# Fitting an antibody to a HalOD1 domain

How can an antibody grip a small, acidic protein whose hydrophobic side chains lie among carboxylates? Burying the former is favorable, while stripping water from the latter is costly. The target here is a HalOD1 output domain-containing protein from Natronomonas.

Target sequence: MGDSVLTRSGGTDSLTTSLILEIAEEEGVDPIELSPPLNTVIDLDGLKALFCDSKDGFVRVEFTYAGHLITIEGDENVHIEVA

Starting antibody Fv: VH: QVQLQESGPGLVKPSETLSLTCTVSGGSISSRYYTWGWIRQPPGKGLEWIGSIFSSGSAYYNPSLKSRVTISVDTSKNQFSLKMNSMTAADTAVYYCARTDYYYDDDESYYLTSIFQYWGQGTLVTVSS VL: QSALTQPPSVSGAPGQRVAISCTGSSANIAAGSSFHWYQQLPRTAPKLLIYGNSKRASGVPDRFSGSQSGTSASLVITGLQPEDEADYFCQSYDSSLSPEVFGTGTKVTVL

Predicted complex (target, then binder):
């Protein structure tokens, strides 16, 4: 089970990269081996729009990927949980 | 700027275990954006990735070497290490440590990119009696 | 096959164009893998040159370019300079080989 916190600063690559590395760490594999590609499971542009733009409110998204329950939530600070 | 430096013995006897350490400076090994890898190059030959490790201690390896390789991390010393058992003359090589960077470029491609961004200077390990 | 395939050497005179191929297996192409390129000057560590098939690393002159077509990637050096004399390695993912696999290497000689 992995867990991480990051800021929304600097961009969409930061969120996507952190998510993928968190899952790969839990799996014990090279991040580039993860299958299927994350974009086939969830709209990455939509995910980034929810978390990477300025927002006043709290957002929470859950989905399943590679046998893991993924939770992304927060407002200014984005928390990623992989279970 | 991040710098990596290999250390360890330059000479190893056949059947013995190689032990190398990479010291990271100018940045933290505990970053959640990178992994830390070992690559070797026999004299006059190409590059072979050995394996890489997350700061948590989770490691992944080249399948061809996995049975005799262990990579570990000591975040308190900002170091990661390689052990390779049962060394033979074929294992004589320059050993590099490197930082692995990952990019997921949603604007141009949906594929994750894995690169070795920063390398140590390398250390020659000779396997000889 | 334990490595991506590259020609052992290529050569050119100063100012000329050279190209280096890099070929993975059909498993590499099926996975949609990107290719990356490293330059290794004599007695030094490799240095990232091109990543994501065509993106230049910081500080790399625009005479270096990369592309992918079919089963191969290509590194092109135009306006060849004496300092470009080095070994060049591709790197990619190939599920039939290794998650992190390098090419066999190409020595570029400047005549």
């Amino acid at each position: 089970m992995g867990d991480s916190v990051l800021t929304r600063s600097g961009g969409t690559d930061s969120l996507t990269t952190s998510l993928i590395l968190e899952i790969a760490e839990e799996e014990g594999v090279d991040p580039i081996e993860l299958s299927p590609p994350l974009n086939t499971v969830i709209d990455l542009d939509g995910l980034k729009a929810l978390f990477c733009d300025s927002k006043d409110g709290f957002v929470r998204v859950e989905f399943t990927y590679a046998g893991h329950l993924i939770t992304i939530e927060g407002d200014e600070n984005v928390h990623i949980e992989v279970a | 700027q991040v710098q990596l430096q290999e250390s360890g013995p330059g000479l190893v006897k056949p059947s013995e275990t190689l032990s190398l350490t990479c010291t990271v400076s100018g940045g933290s090994i505990s970053s959640r954006y990178y992994t830390w890898g070992w690559i070797r190059q026999p004299p006059g030959k190409g590059l072979e990735w050995i394996g890489s490790i997350f700061s948590s201690g989770s490691a992944y390896y080249n399948p061809s070497l996995k049975s005799r390789v262990t990579i570990s991390v000591d975040t308190s010393k900002n170091q990661f290490s390689l052990k390779m058992n049962s060394m033979t003359a074929a294992d004589t090589a320059v050993y590099y440590c490197a930082r692995t960077d990952y990019y997921y470029d949603d604007d141009e491609s949906y594929y994750l990119t894995s690169i070795f961004q920063y390398w140590g200077q390398g250390t020659l390990v000779t396997v000889s009696s | 096959q334990s490595a991506l395939t590259q020609p052992p050497s290529v050569s050119g005179a100063p100012g000329q164009r050279v190209a280096i191929s890099c070929t993975g297996s059909s498993a590499n192409i099926a996975a949609g893998s990107s290719f990356h390129w490293y330059q290794q000057l004599p007695r030094t560590a490799p240095k990232l040159l091109i990543y994501g098939n065509s993106k230049r690393a910081s500080g790399v002159p625009d005479r270096f370019s990369g592309s992918q077509s079919g089963t191969s990637a290509s590194l092109v050096i135009t306006g060849l300079q004496p300092e470009d004399e080095a070994d060049y390695f591709c790197q990619s993912y190939d599920s039939s080989l290794s998650p992190e696999v390098f090419g066999t290497g190409t020595k570029v000689t400047v005549l």

Nothing here is measured: structures are predicted, and each effect comes from comparing modelled interfaces. Numbering is sequential along each chain. Each trial mutates the incumbent, the best design so far.

## Trial 1

What follows from Y to E at position 34 and Y to M at position 60 in VH? Y34 grazes target L21, while Y60 lies against target V29, D30 and P31.

Computed binding goes down. Both replacements keep those contacts, though VH Y33 loses target S14. Methionine may cover the loop less well than a ring, but either mutation could be responsible.

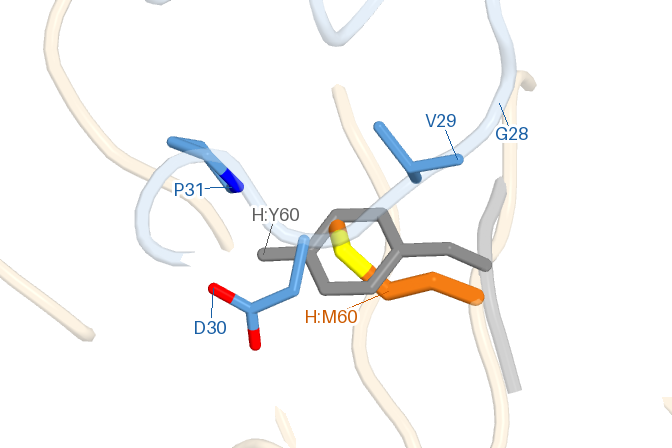
VH Y to M at position 60 beside target V29, D30 and P31, with the old side chain gray, the new orange and the target blue. In every panel, a dashed line is a polar contact in that particular model; the description keeps to bonds found in a majority of the models.

## Trial 2

How does VH respond to F to V at position 54 with S to N at position 114? F54 sits among target L21, A24, E25 and P31, and S114 meets target I32.

The pair is predicted to weaken binding greatly, leaving no reliable placement. Valine may underfill the ring's space, though the two effects cannot be separated.

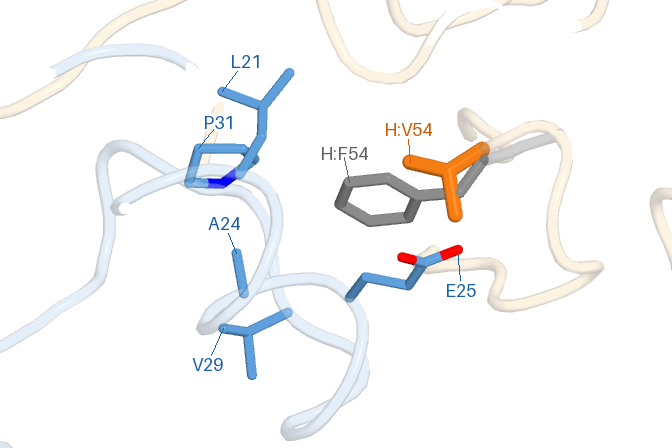
VH F to V at position 54, overlaid on the incumbent's pose near target L21, A24 and P31.

## Trial 3

What does L to S at position 112 do? This VH leucine, in CDR-H3, touches target I20, P31 and I32.

The variant is expected to be a far weaker binder, with an uncertain pose. Small, polar serine probably leaves this hydrophobic patch uncovered.

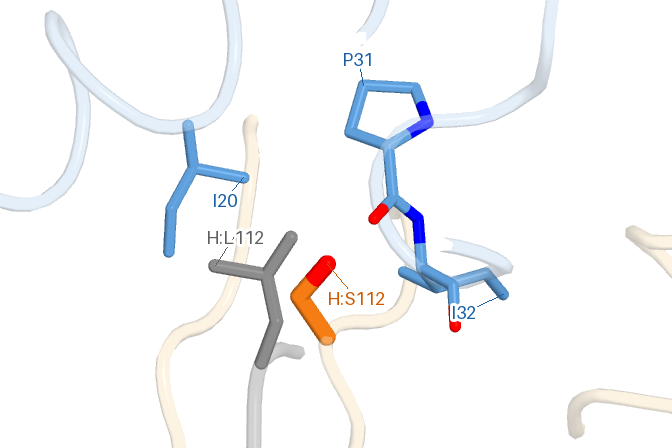
VH L to S at position 112, overlaid on the incumbent's pose near target I20, P31 and I32.

## Trial 4

What about F to K at position 54 and S to L at position 114 in VH? The originals contact the target's L21–P31 patch and I32, respectively.

Computed binding falls sharply, and the model cannot settle on a complex. Burying lysine's charge could be costly, or leucine could crowd the interface.

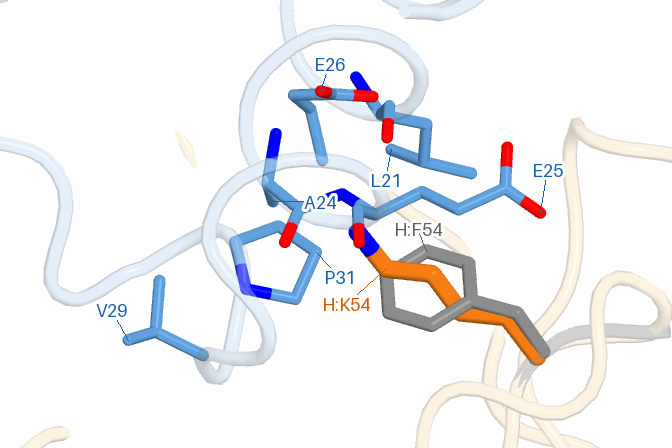
VH F to K at position 54, overlaid on the incumbent's pose near target L21, E25 and P31.

## Trial 5

What comes of F to Y at position 54 in VH? The CDR-H2 phenyl ring rests against target L21, A24, E25 and P31.

This mutation is predicted to strengthen binding and joins the incumbent. Tyrosine keeps all four contacts and adds a hydrogen bond to the target's V29 backbone. That bond likely outweighs slightly looser packing between VH S56 and target E25.

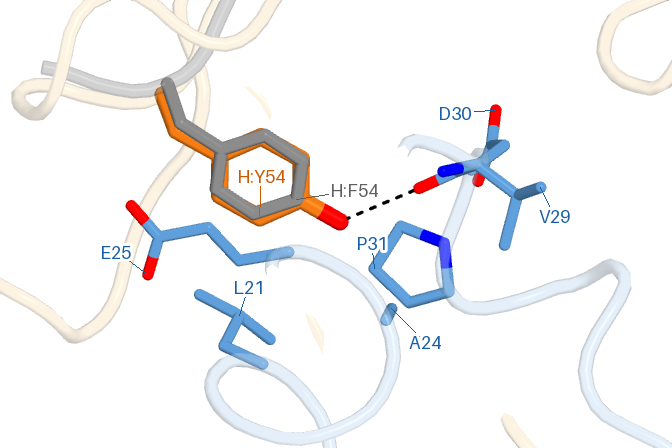
VH F to Y at position 54 among target L21, A24, E25, V29 and P31.

## Trial 6

How does Y to L at position 104 fare? This VH tyrosine, in CDR-H3, contacts target T16, I20 and L44.

The variant is predicted to bind much more weakly, without a dependable pose. Hydrophobicity alone seems insufficient; spanning these helical residues may take a long, flat ring.

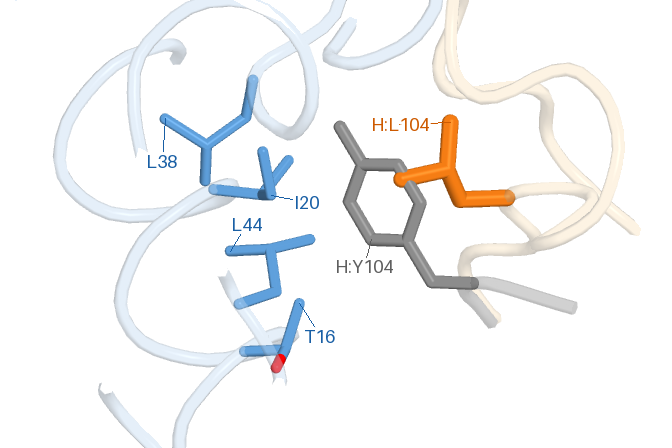
VH Y to L at position 104, overlaid on the incumbent's pose near target T16, I20 and L44.

## Trial 7

What is the effect of Y to S at position 110 in VH? The tyrosine leans on target N39.

Computed binding drops steeply, and the placement becomes doubtful. One contact hardly explains so much, so the ring may also support CDR-H3's shape.

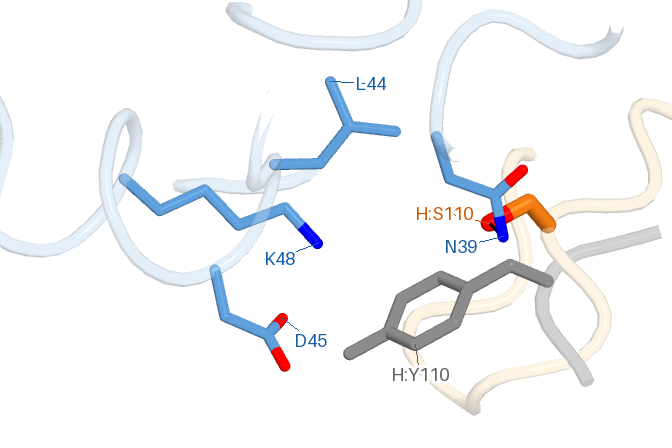
VH Y to S at position 110 near target N39, L44 and K48.

## Trial 8

What happens with Y to Q at position 54 and Y to I at position 60 in VH? Y54 covers the target's L21–P31 patch and bonds to its V29 backbone; Y60 touches target V29 and D30.

A much weaker binder is expected. Q54 only brushes target P31, and I60 keeps just target D30. VH Y33 shifts toward target S18 and L21, while VH S56 loses its bond to target E25. Removing both rings probably unseats CDR-H2.

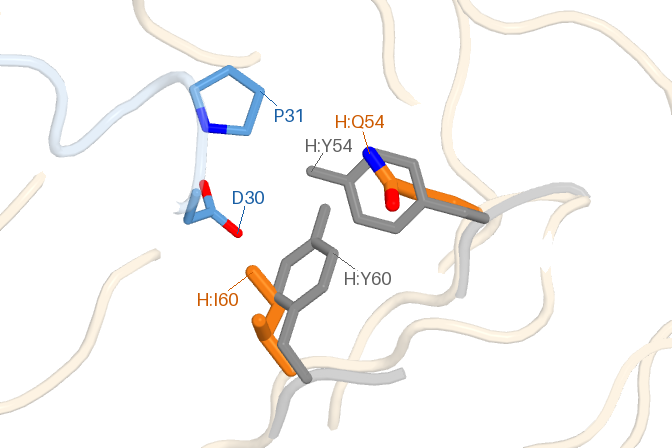
VH Y to Q at position 54 and Y to I at position 60 near target D30 and P31, with the incumbent overlaid on the new pose.

## Trial 9

Where do S to P at position 56 and Y to E at position 60 in VH lead? S56 hydrogen-bonds to target E25, and Y60 adjoins target V29 and D30.

Together they are predicted to weaken binding severely, and no trustworthy pose emerges. Proline lacks serine's hydroxyl, and glutamate may repel target D30; either could matter.

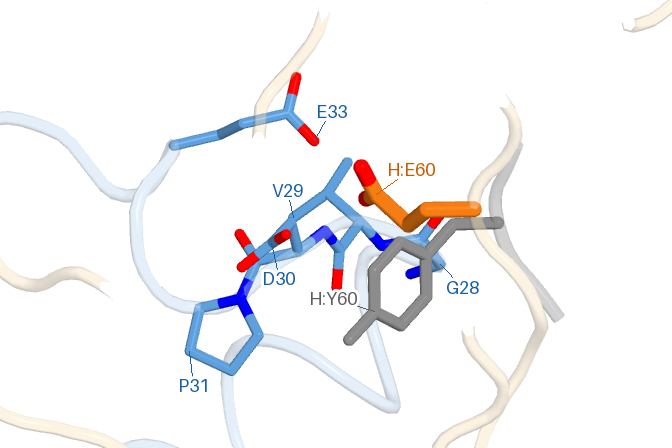
VH Y to E at position 60, overlaid on the incumbent's pose near target V29, D30 and E33.

## Trial 10

What results from Y to T at position 54 in VH and Y to T at position 93 in VL? The first ring occupies the target's L21–P31 patch; the second meets target I32 and E33.

Computed binding goes far down, with the docking unresolved. Threonine is probably too short to replace these rings, though neither mutation is isolated here.

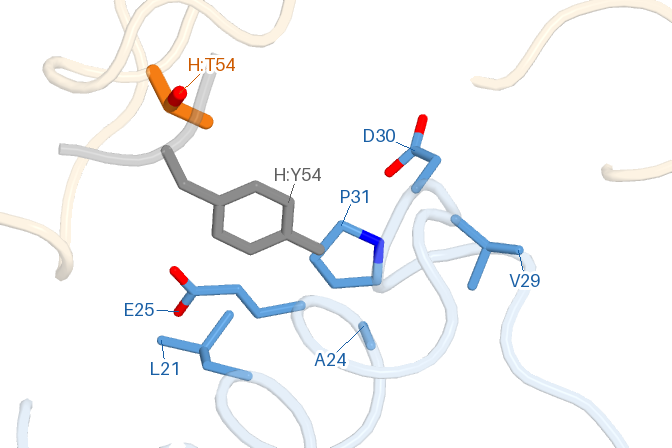
VH Y to T at position 54 near target L21, A24, V29 and P31.

## Trial 11

What does Y to I at position 60 in VH do alone? The ring lies along target V29 and D30.

It is predicted to weaken binding markedly. Isoleucine makes no lasting target contact, and VL E100 loses touch with target D30. A compact, branched side chain apparently cannot reach the loop.

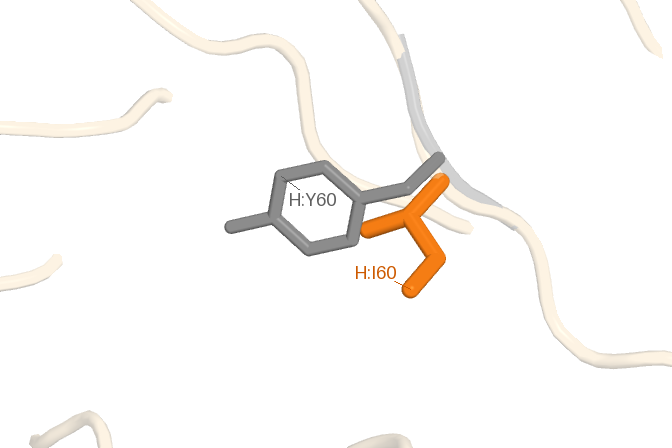
VH Y to I at position 60, with the incumbent overlaid on the new pose and no target residue close enough to draw.

## Trial 12

How does R to L at position 32 in VH play out? In the incumbent, this CDR-H1 arginine touches target S4 and hydrogen-bonds to the target's V5 backbone.

Computed binding is essentially unchanged, so arginine stays. Leucine keeps the S4 contact without the bond, suggesting that the bond contributes little.

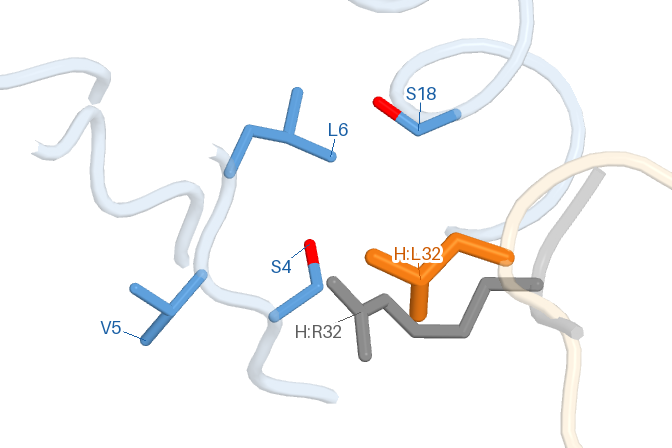
VH R to L at position 32 beside target S4, V5 and L6.

## Trial 13

What about Y to T at position 54 in VH by itself? Tyrosine contacts target L21, A24, E25 and P31 and bonds to the V29 backbone.

The variant is predicted to bind far more weakly, with no convincing pose. This mutation could alone account for trial 10. A hydroxyl seems of little use without the ring that positions it.

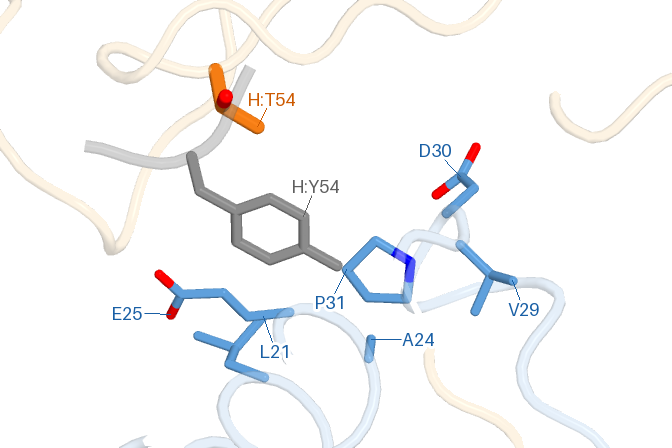
VH Y to T at position 54 amid target L21, E25, V29 and P31.

## Trial 14

What follows from Y to L at position 54 and S to Y at position 58 in VH? Y54 fills the target's L21–P31 patch, while S58 skims target E25 and G28.

Computed binding declines sharply. Y58 rests against target E25 and G28 and bonds to the G28 and V29 backbone, but L54 retains only target L21. VH Y104 also replaces VH Y110 against target N39. The new bonds apparently cannot offset the lost packing.

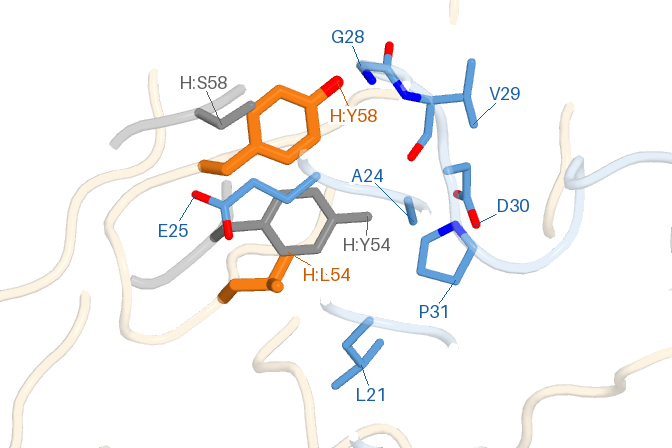
VH Y to L at position 54 and S to Y at position 58 near target L21, E25, G28 and V29.

## Trial 15

How do Y to L at position 33 and L to I at position 112 in VH fare? Y33 touches target L6, S14 and T17; L112 now touches target I20 and P31.

This variant is predicted to bind more tightly, and both mutations carry forward. L33 meets target T17 and S18, and I112 meets target I20 and I32. VH Y104 gains hydrogen bonds to target N39, and VH R32 one to the target's D3 backbone. The interface may seat better, but neither mutation can be credited alone.

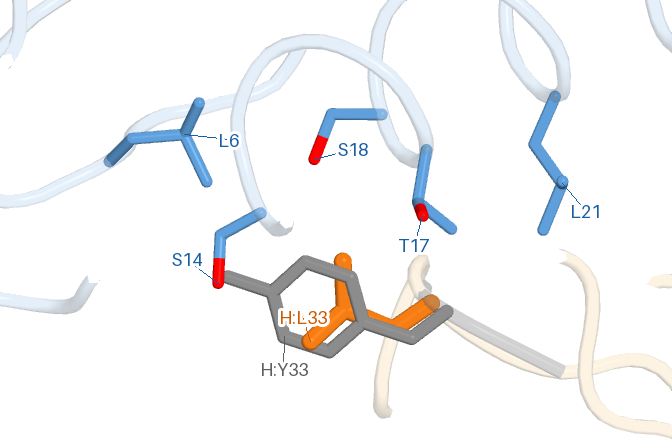
VH Y to L at position 33 near target S14, T17 and S18.

## Trial 16

What does F to V at position 35 in VL do? This CDR-L1 residue has no persistent target contact.

Computed binding goes down, and phenylalanine stays. Valine makes no steady contact either, but VH Y102 loses its backbone hydrogen bond to target T17. The ring may brace CDR-H3 indirectly.

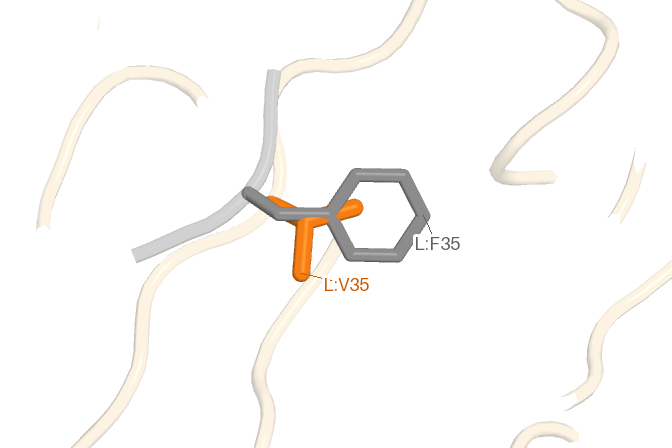
VL F to V at position 35, with no target residue close enough to draw.

## What this target asks of a binder

The best design comes from trial 15, carrying Y54, L33 and I112 in VH. It is predicted to bind more tightly than the start, with moderate confidence in the modelled interface.

Final design: VH: QVQLQESGPGLVKPSETLSLTCTVSGGSISSRLYTWGWIRQPPGKGLEWIGSIYSSGSAYYNPSLKSRVTISVDTSKNQFSLKMNSMTAADTAVYYCARTDYYYDDDESYYITSIFQYWGQGTLVTVSS VL: QSALTQPPSVSGAPGQRVAISCTGSSANIAAGSSFHWYQQLPRTAPKLLIYGNSKRASGVPDRFSGSQSGTSASLVITGLQPEDEADYFCQSYDSSLSPEVFGTGTKVTVL

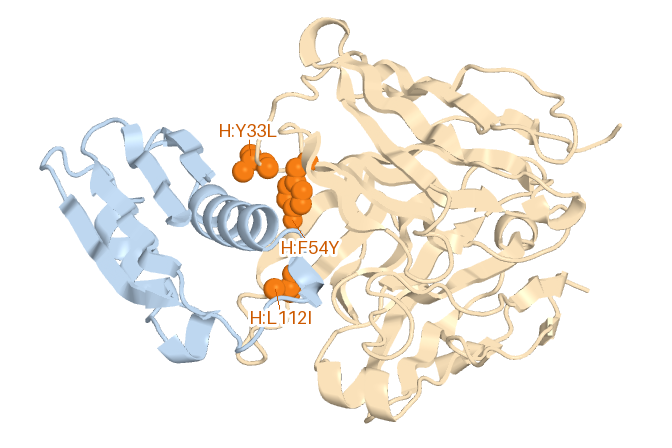
The final complex, with the target pale blue, the binder pale orange and the mutated side chains as orange spheres.

The predictions favor an aromatic ring at VH 54 against target L21, A24, E25 and P31, preferably tyrosine, which also bonds to the V29 backbone. They favor tyrosine at VH 60 along target V29 and D30, at VH 104 across target T16, I20 and L44, and at VH 110 beside target N39. VH 112 suits a branched hydrophobic residue near target I20 and I32, with isoleucine tested only alongside VH L33.

VH 32 tolerates leucine, although arginine forms salt bridges with target E22 and E25 in the final model. The predictions disfavor replacing the tyrosines at VH 54, 60, 104 and 110 with non-aromatic residues, making VH 112 small and polar, or shrinking VL F35, even though it lies off the contact surface.